Scientist: The target is a bacterial DUF559 domain-containing protein: MGIGVARKFRQTSTIPEVKLWQYLRNRRFMWLKFRRQFLVGPYVVDFVCLSHKLVIELDGGQHADQLDYDNQRTEYLENLGFRVLRFWNTDVFSQFDALLEQIRQYIDI

The starting antibody Fv is: VH: QVQLQQSGPELVKPGVSVKISCKASGYTFTNYFMYWVKQRPGQGLEWIGWIYPQIGYTKYNEKFKGKATLTADTSSSTASMQLSSLTSEDSAVYFCARQTRSGLAYWGQGTSVTVSS VL: DIVLTQSPASLAVSLGQRATISCRASESLLIQNINYLNWYQQKPGQPPKLLIYRASKLQSGIPARFSGSGSRTDFTLTINPVEADDVATYYCQQDLKEPITFGSGTKLEIK

Colleague: The structures are predictions, and every binding outcome is inferred from them rather than measured.

Scientist: Numbering each chain sequentially, with H: for heavy, L: for light and no prefix for the target, what does L:I31L do?

Colleague: It is predicted to be neutral. This CDR-L1 isoleucine rests against I109, and leucine also reaches Y106 on a target helix. Either hydrophobic shape seems to fit, and the starting design stays.

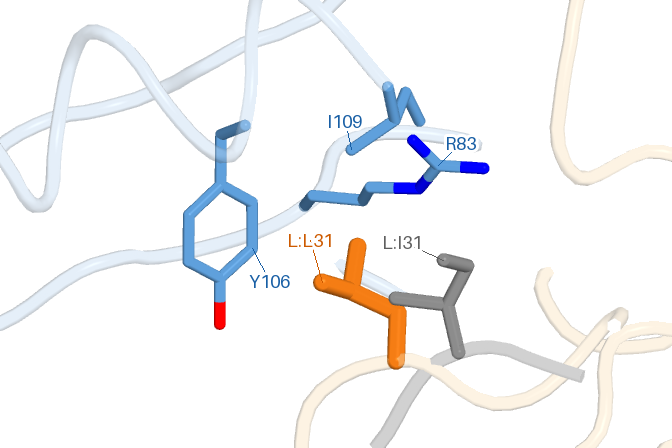
L:I31L beside R83, Y106 and I109, with the old side chain gray, the new one orange and target residues blue. The close-ups each come from a single predicted structure, whose polar contacts are dashed; the text counts only contacts that most of the models share.

Scientist: What about H:R101K in CDR-H3?

Colleague: Predicted binding is about unchanged, so arginine remains. Both residues lie against helical E78 and N79. Arginine hydrogen-bonds to N79, while lysine makes a backbone-to-backbone bond with it, which suggests that arginine's particular tip is dispensable.

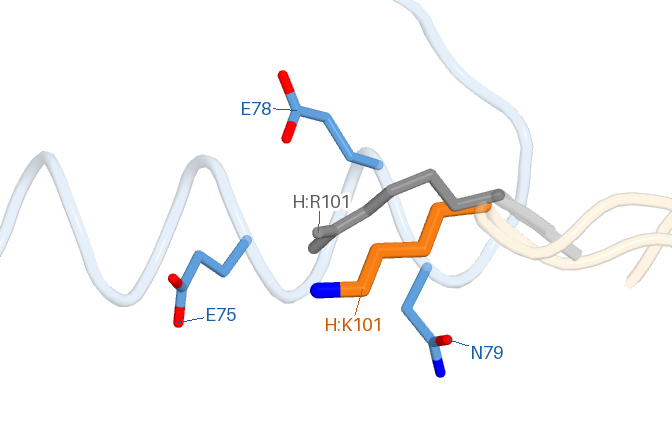
H:R101K with target residues E75, E78 and N79.

Scientist: And H:T100V/L:I31L?

Colleague: The pair is predicted to strengthen binding and becomes the best design so far. L:L31 again adds Y106 to its contact with I109. In CDR-H3, valine only grazes N79, as threonine did, and H:R101 loses its contact with E78. Since L:I31L alone was neutral, the valine probably matters, by itself or with the leucine, but the contacts don't show why.

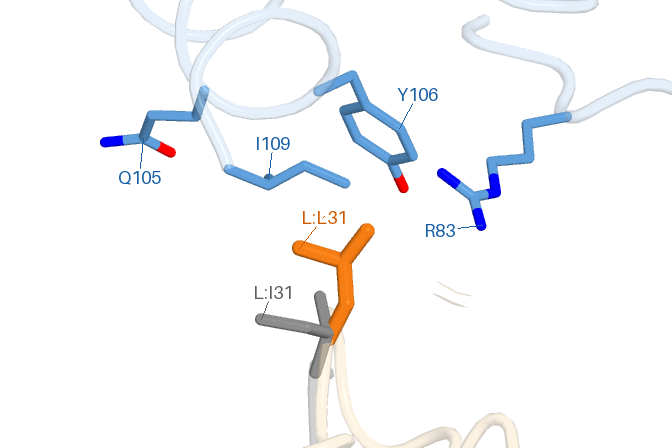
L:I31L with target residues R83, Q105, Y106 and I109.

Scientist: With both carried forward, how does H:F33W fare?

Colleague: It is expected to hurt. The CDR-H1 phenylalanine sits against K53 and F82. Tryptophan keeps both and adds L80 and G81, but H:K59 no longer nestles against S51, nor H:Q99 against G81. The larger ring may gain its contacts at the expense of the surrounding fit.

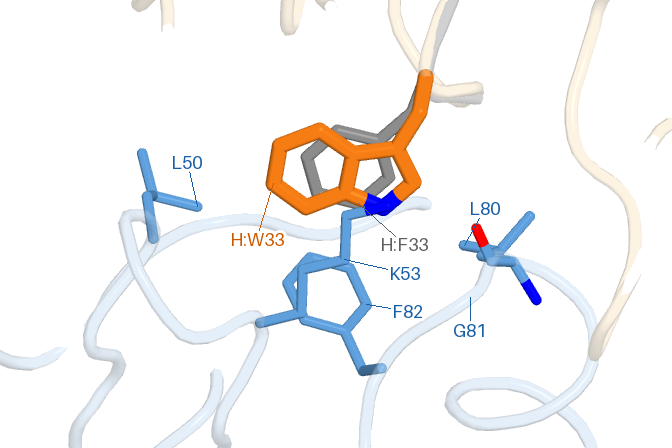
H:F33W with target residues K53, L80, G81 and F82.

Scientist: What happens with H:Q99Y?

Colleague: That mutation is predicted to weaken binding. The CDR-H3 glutamine hydrogen-bonds to K53 and touches G81, whereas tyrosine keeps only G81. A salt bridge appears between L:E98 and K53, but apparently cannot make up for replacing a well-placed amide.

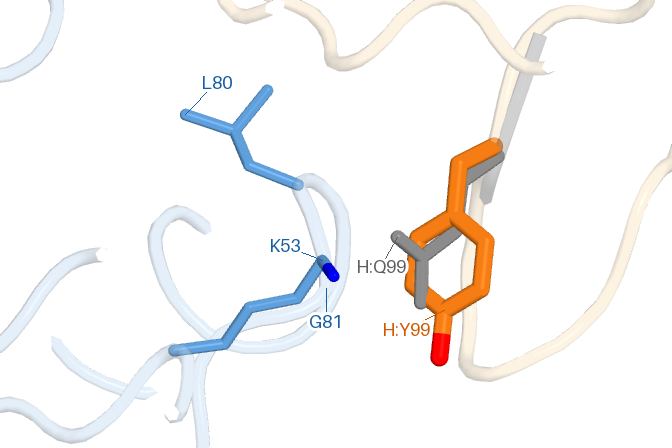
H:Q99Y with target residues K53, L80 and G81.

Scientist: How does H:N31K/L:Y36M compare with the best design so far?

Colleague: It is predicted to be strongly deleterious. In CDR-H1, lysine keeps asparagine's hydrogen bond to Y76 but gives up L80. In CDR-L1, methionine only brushes R83, which tyrosine leaned against. H:K59 also loses its packing against S51, as does H:R101 against N79. This trial alone cannot divide the blame between the mutations.

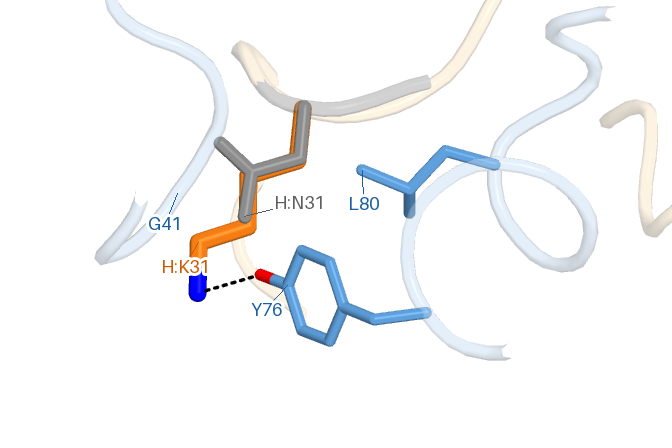
H:N31K with target residues G41, Y76 and L80.

Scientist: And H:N31S/L:Y36M?

Colleague: This pair is predicted to be neutral and is not kept. Serine loses the Y76 hydrogen bond but stays against L80, while methionine again hardly reaches R83. The two trials differ only at H:31, which implicates lysine in the earlier drop, at least alongside methionine. A compact residue against L80 may matter more than the bond to Y76.

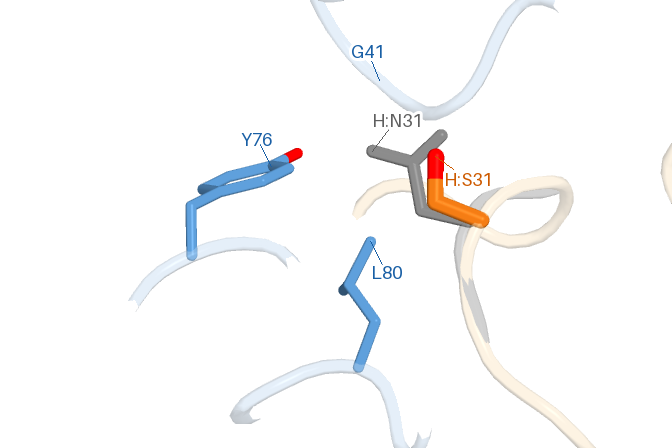
H:N31S with target residues G41, Y76 and L80.

Scientist: What does H:Y52L do in CDR-H2?

Colleague: It is expected neither to help nor to hurt, so tyrosine stays. The aromatic ring covers a hydrophobic patch of F38, L50 and F82, while leucine merely skims L50. The contacts don't explain why losing so much packing is tolerated.

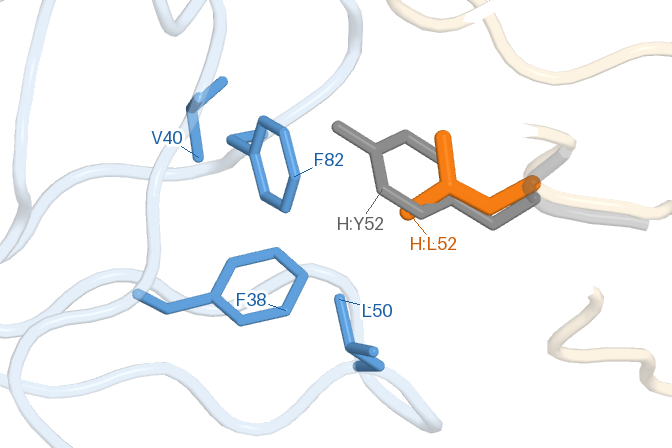
H:Y52L with target residues F38, V40, L50 and F82.

Scientist: And L:E98D in CDR-L3?

Colleague: It is predicted to boost binding, and joins H:T100V/L:I31L in the best design so far. Glutamate has only glancing contact with S51 and K53, and aspartate just with S51. The charge is the same, so the shorter side chain may be easier to accommodate, though no new contact accounts for the gain.

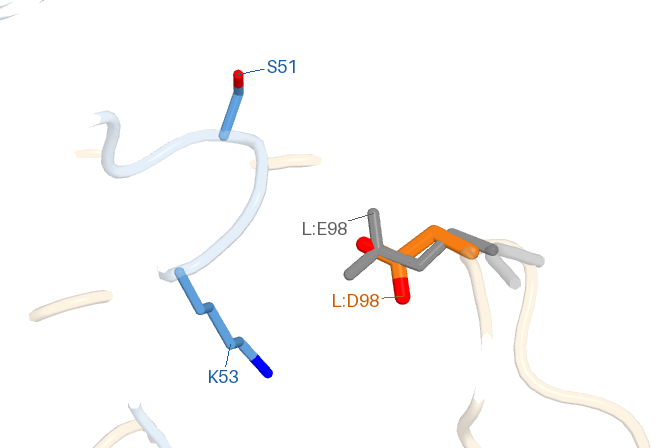
L:E98D with target residues S51 and K53.

Scientist: On that background, what comes of H:W50Y/H:Y52L?

Colleague: Together they are predicted to diminish binding sharply. H:W50 lies against S51 and K53, but tyrosine holds only K53. Leucine at H:52 retains just F38 from the hydrophobic patch, and H:I55 loses L50. Shrinking two CDR-H2 aromatics at once may remove too much support. H:Y52L was neutral on the earlier background, but no trial isolates H:W50Y.

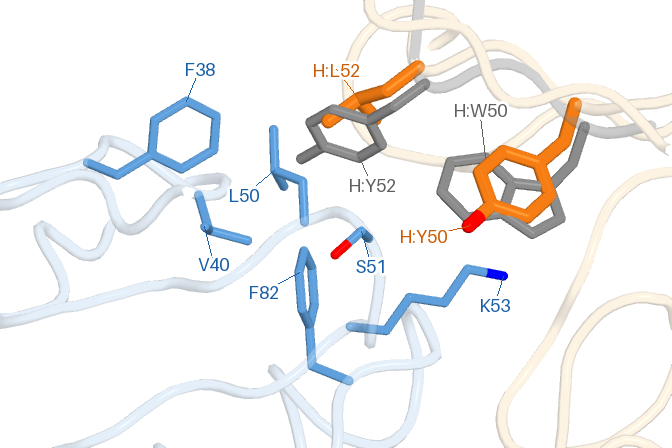
H:W50Y/H:Y52L with target residues F38, L50, S51, K53 and F82.

Scientist: How about L:Y36R/L:D95N?

Colleague: That combination is predicted to be deleterious. Arginine lies against R83 as tyrosine did, but brings two positive charges close together. In CDR-L3, asparagine preserves aspartate's backbone hydrogen bond to R83 while removing a negative charge. Both changes could make the surroundings less welcoming to R83, although their effects aren't separated.

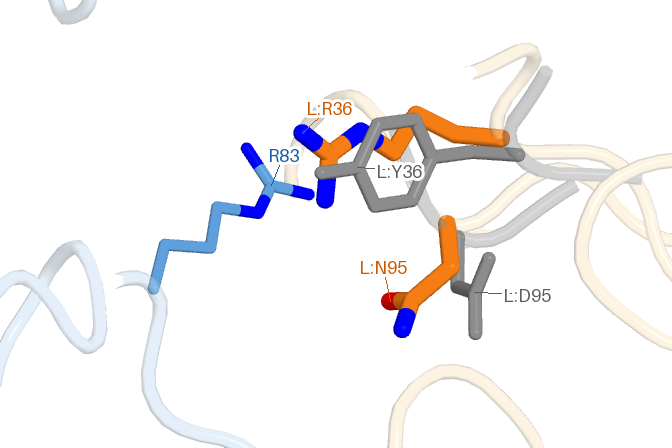
L:Y36R/L:D95N with target residue R83.

Scientist: What is the result for H:Y32L/L:L96I?

Colleague: The predicted effect is neutral, and neither is carried forward. In CDR-H1, tyrosine touches L80, whereas leucine finds no stable contact. In CDR-L3, isoleucine loses leucine's contact with I109 but keeps the backbone hydrogen bond to R83. Those two side-chain contacts appear dispensable, at least in this pairing.

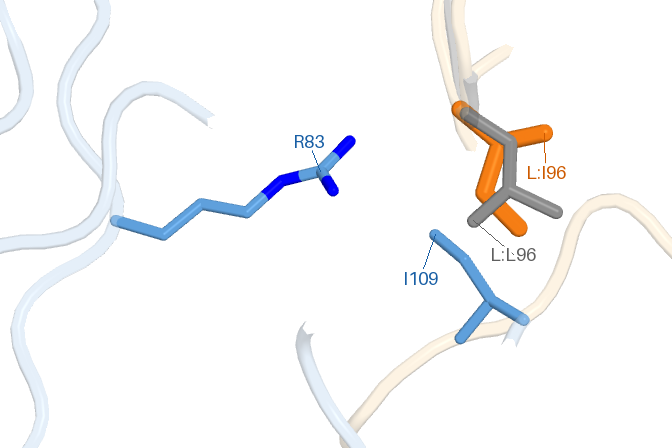
L:L96I with target residues R83 and I109.

Scientist: And H:Y52M?

Colleague: It is expected to hurt a great deal. Methionine keeps F38 and L50 but misses F82. Elsewhere, H:N31 loses L80 and H:I55 loses L50, although L:Q32 gains a hydrogen bond to Y106. Losing F82 cannot be the whole explanation, because the neutral leucine lost it too. The disturbance to other heavy-chain contacts may contribute.

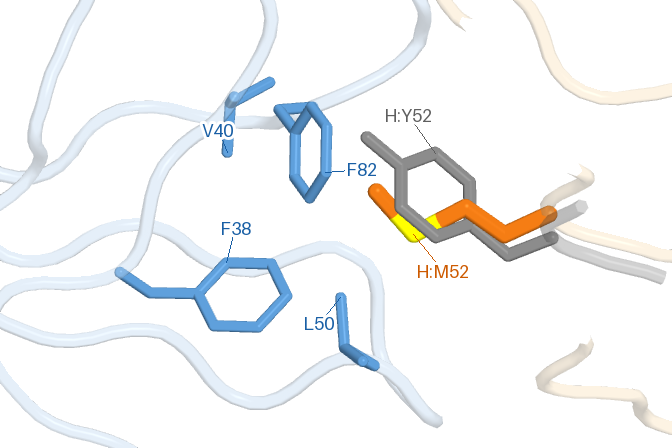
H:Y52M with target residues F38, V40, L50 and F82.

Scientist: What does H:Q99W do?

Colleague: Tryptophan is predicted to diminish binding. It gives up glutamine's hydrogen bond to K53 and close fit against G81, only grazing N79, L80 and G81. L:L31 also loses contact with R83. Both aromatic replacements lose the K53 bond, which suggests that this position needs a polar partner for lysine more than it needs bulk.

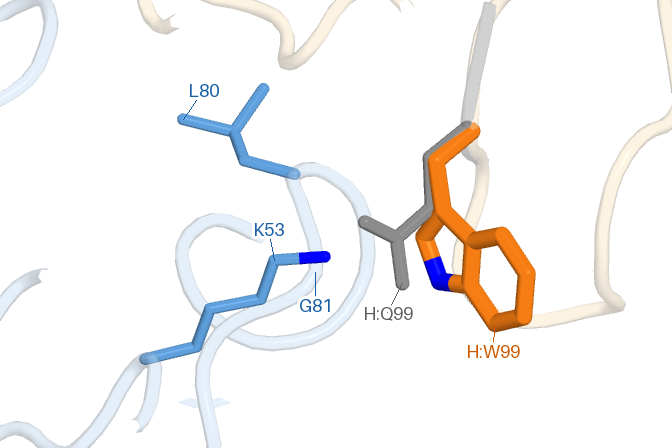
H:Q99W with target residues K53, L80 and G81.

Scientist: How does H:N31D/L:D98P turn out?

Colleague: The pair is predicted to weaken binding greatly. Aspartate at H:31 keeps L80 but loses the Y76 hydrogen bond, and proline loses the faint contact of L:D98 with S51. H:K59 no longer bonds to the S51 backbone, though H:Q54 gains contact with F38 and H:I55 with R35. Serine also lost the Y76 bond in a neutral trial, so the new charge or proline's backbone constraint seems a likelier cause. Neither is isolated.

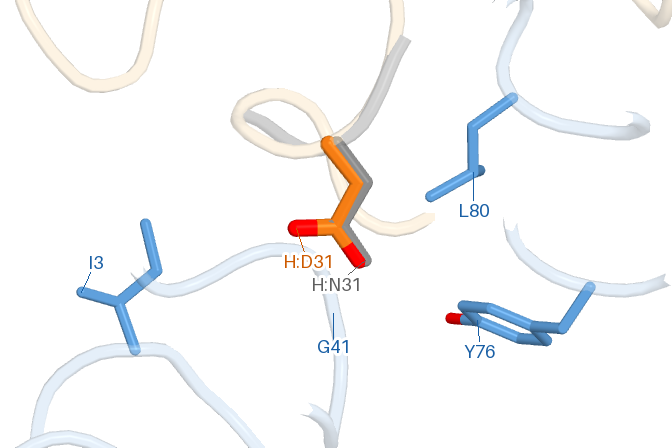
H:N31D with target residues G41, Y76 and L80.

Scientist: What about H:Y52I?

Colleague: It is predicted to be highly deleterious. Tyrosine covers F38, L50 and F82, but the isoleucine variant cannot be placed reliably on the target, so its contacts are unknown. Branching close to the backbone might fit poorly here, though that is conjecture.

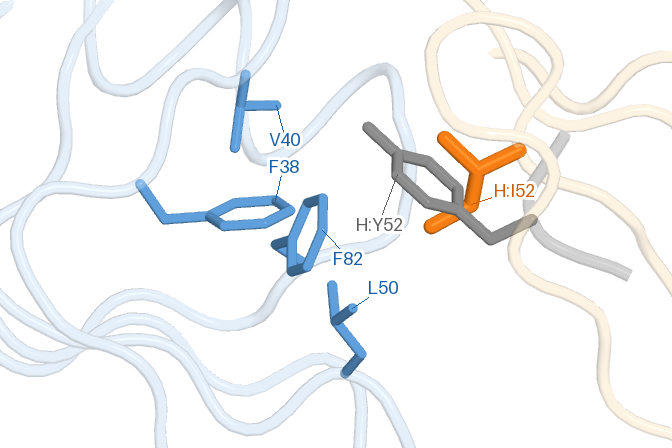
H:Y52I with target residues F38, V40, L50 and F82.

Scientist: Which design is best overall?

Colleague: The one carrying H:T100V/L:I31L/L:E98D, which is predicted to bind far better than the start and has a confidently modelled interface: VH: QVQLQQSGPELVKPGVSVKISCKASGYTFTNYFMYWVKQRPGQGLEWIGWIYPQIGYTKYNEKFKGKATLTADTSSSTASMQLSSLTSEDSAVYFCARQVRSGLAYWGQGTSVTVSS VL: DIVLTQSPASLAVSLGQRATISCRASESLLLQNINYLNWYQQKPGQPPKLLIYRASKLQSGIPARFSGSGSRTDFTLTINPVEADDVATYYCQQDLKDPITFGSGTKLEIK

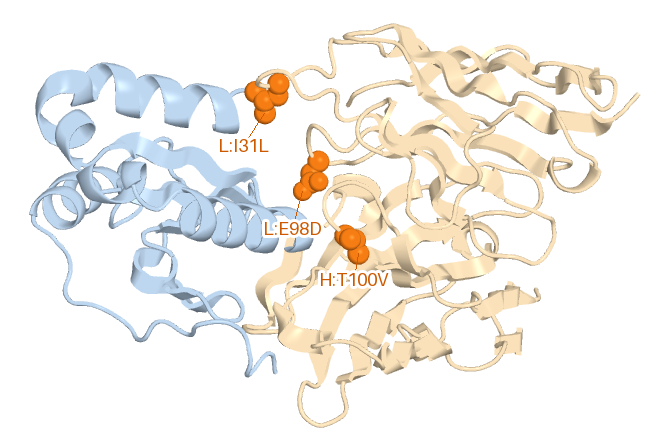
The final complex, with the target pale blue, the binder pale orange and the H:T100V/L:I31L/L:E98D side chains as orange spheres.

Scientist: What does this target want from a binder?

Colleague: The predictions favor an aromatic heavy-chain surface, with H:F33 against K53 and F82, H:W50 against S51 and K53, and H:Y52 over F38, L50 and F82, supported by H:I55 and H:Y57. Polar partners surround it: H:Y35 and H:Q99 bond to K53, H:Q54 and H:K59 to the target backbone, and arginine or lysine at H:101 to N79. A small, uncharged residue suits H:31 beside L80.

On the light chain, they favor a hydrophobic residue at L:31 near Y106 and I109, an uncharged one at L:36, and CDR-L3 backbone bonds to R83. The predicted gains come with conservative changes at lightly contacting positions: valine at H:100, together with leucine at L:31, and aspartate at L:98.

They disfavor tryptophan at H:33, large aromatics at H:99, and methionine or isoleucine at H:52. Paired mutations also argue, less conclusively, against shrinking H:50 and H:52 together, charge at H:31, proline at L:98, and added positive charge beside R83.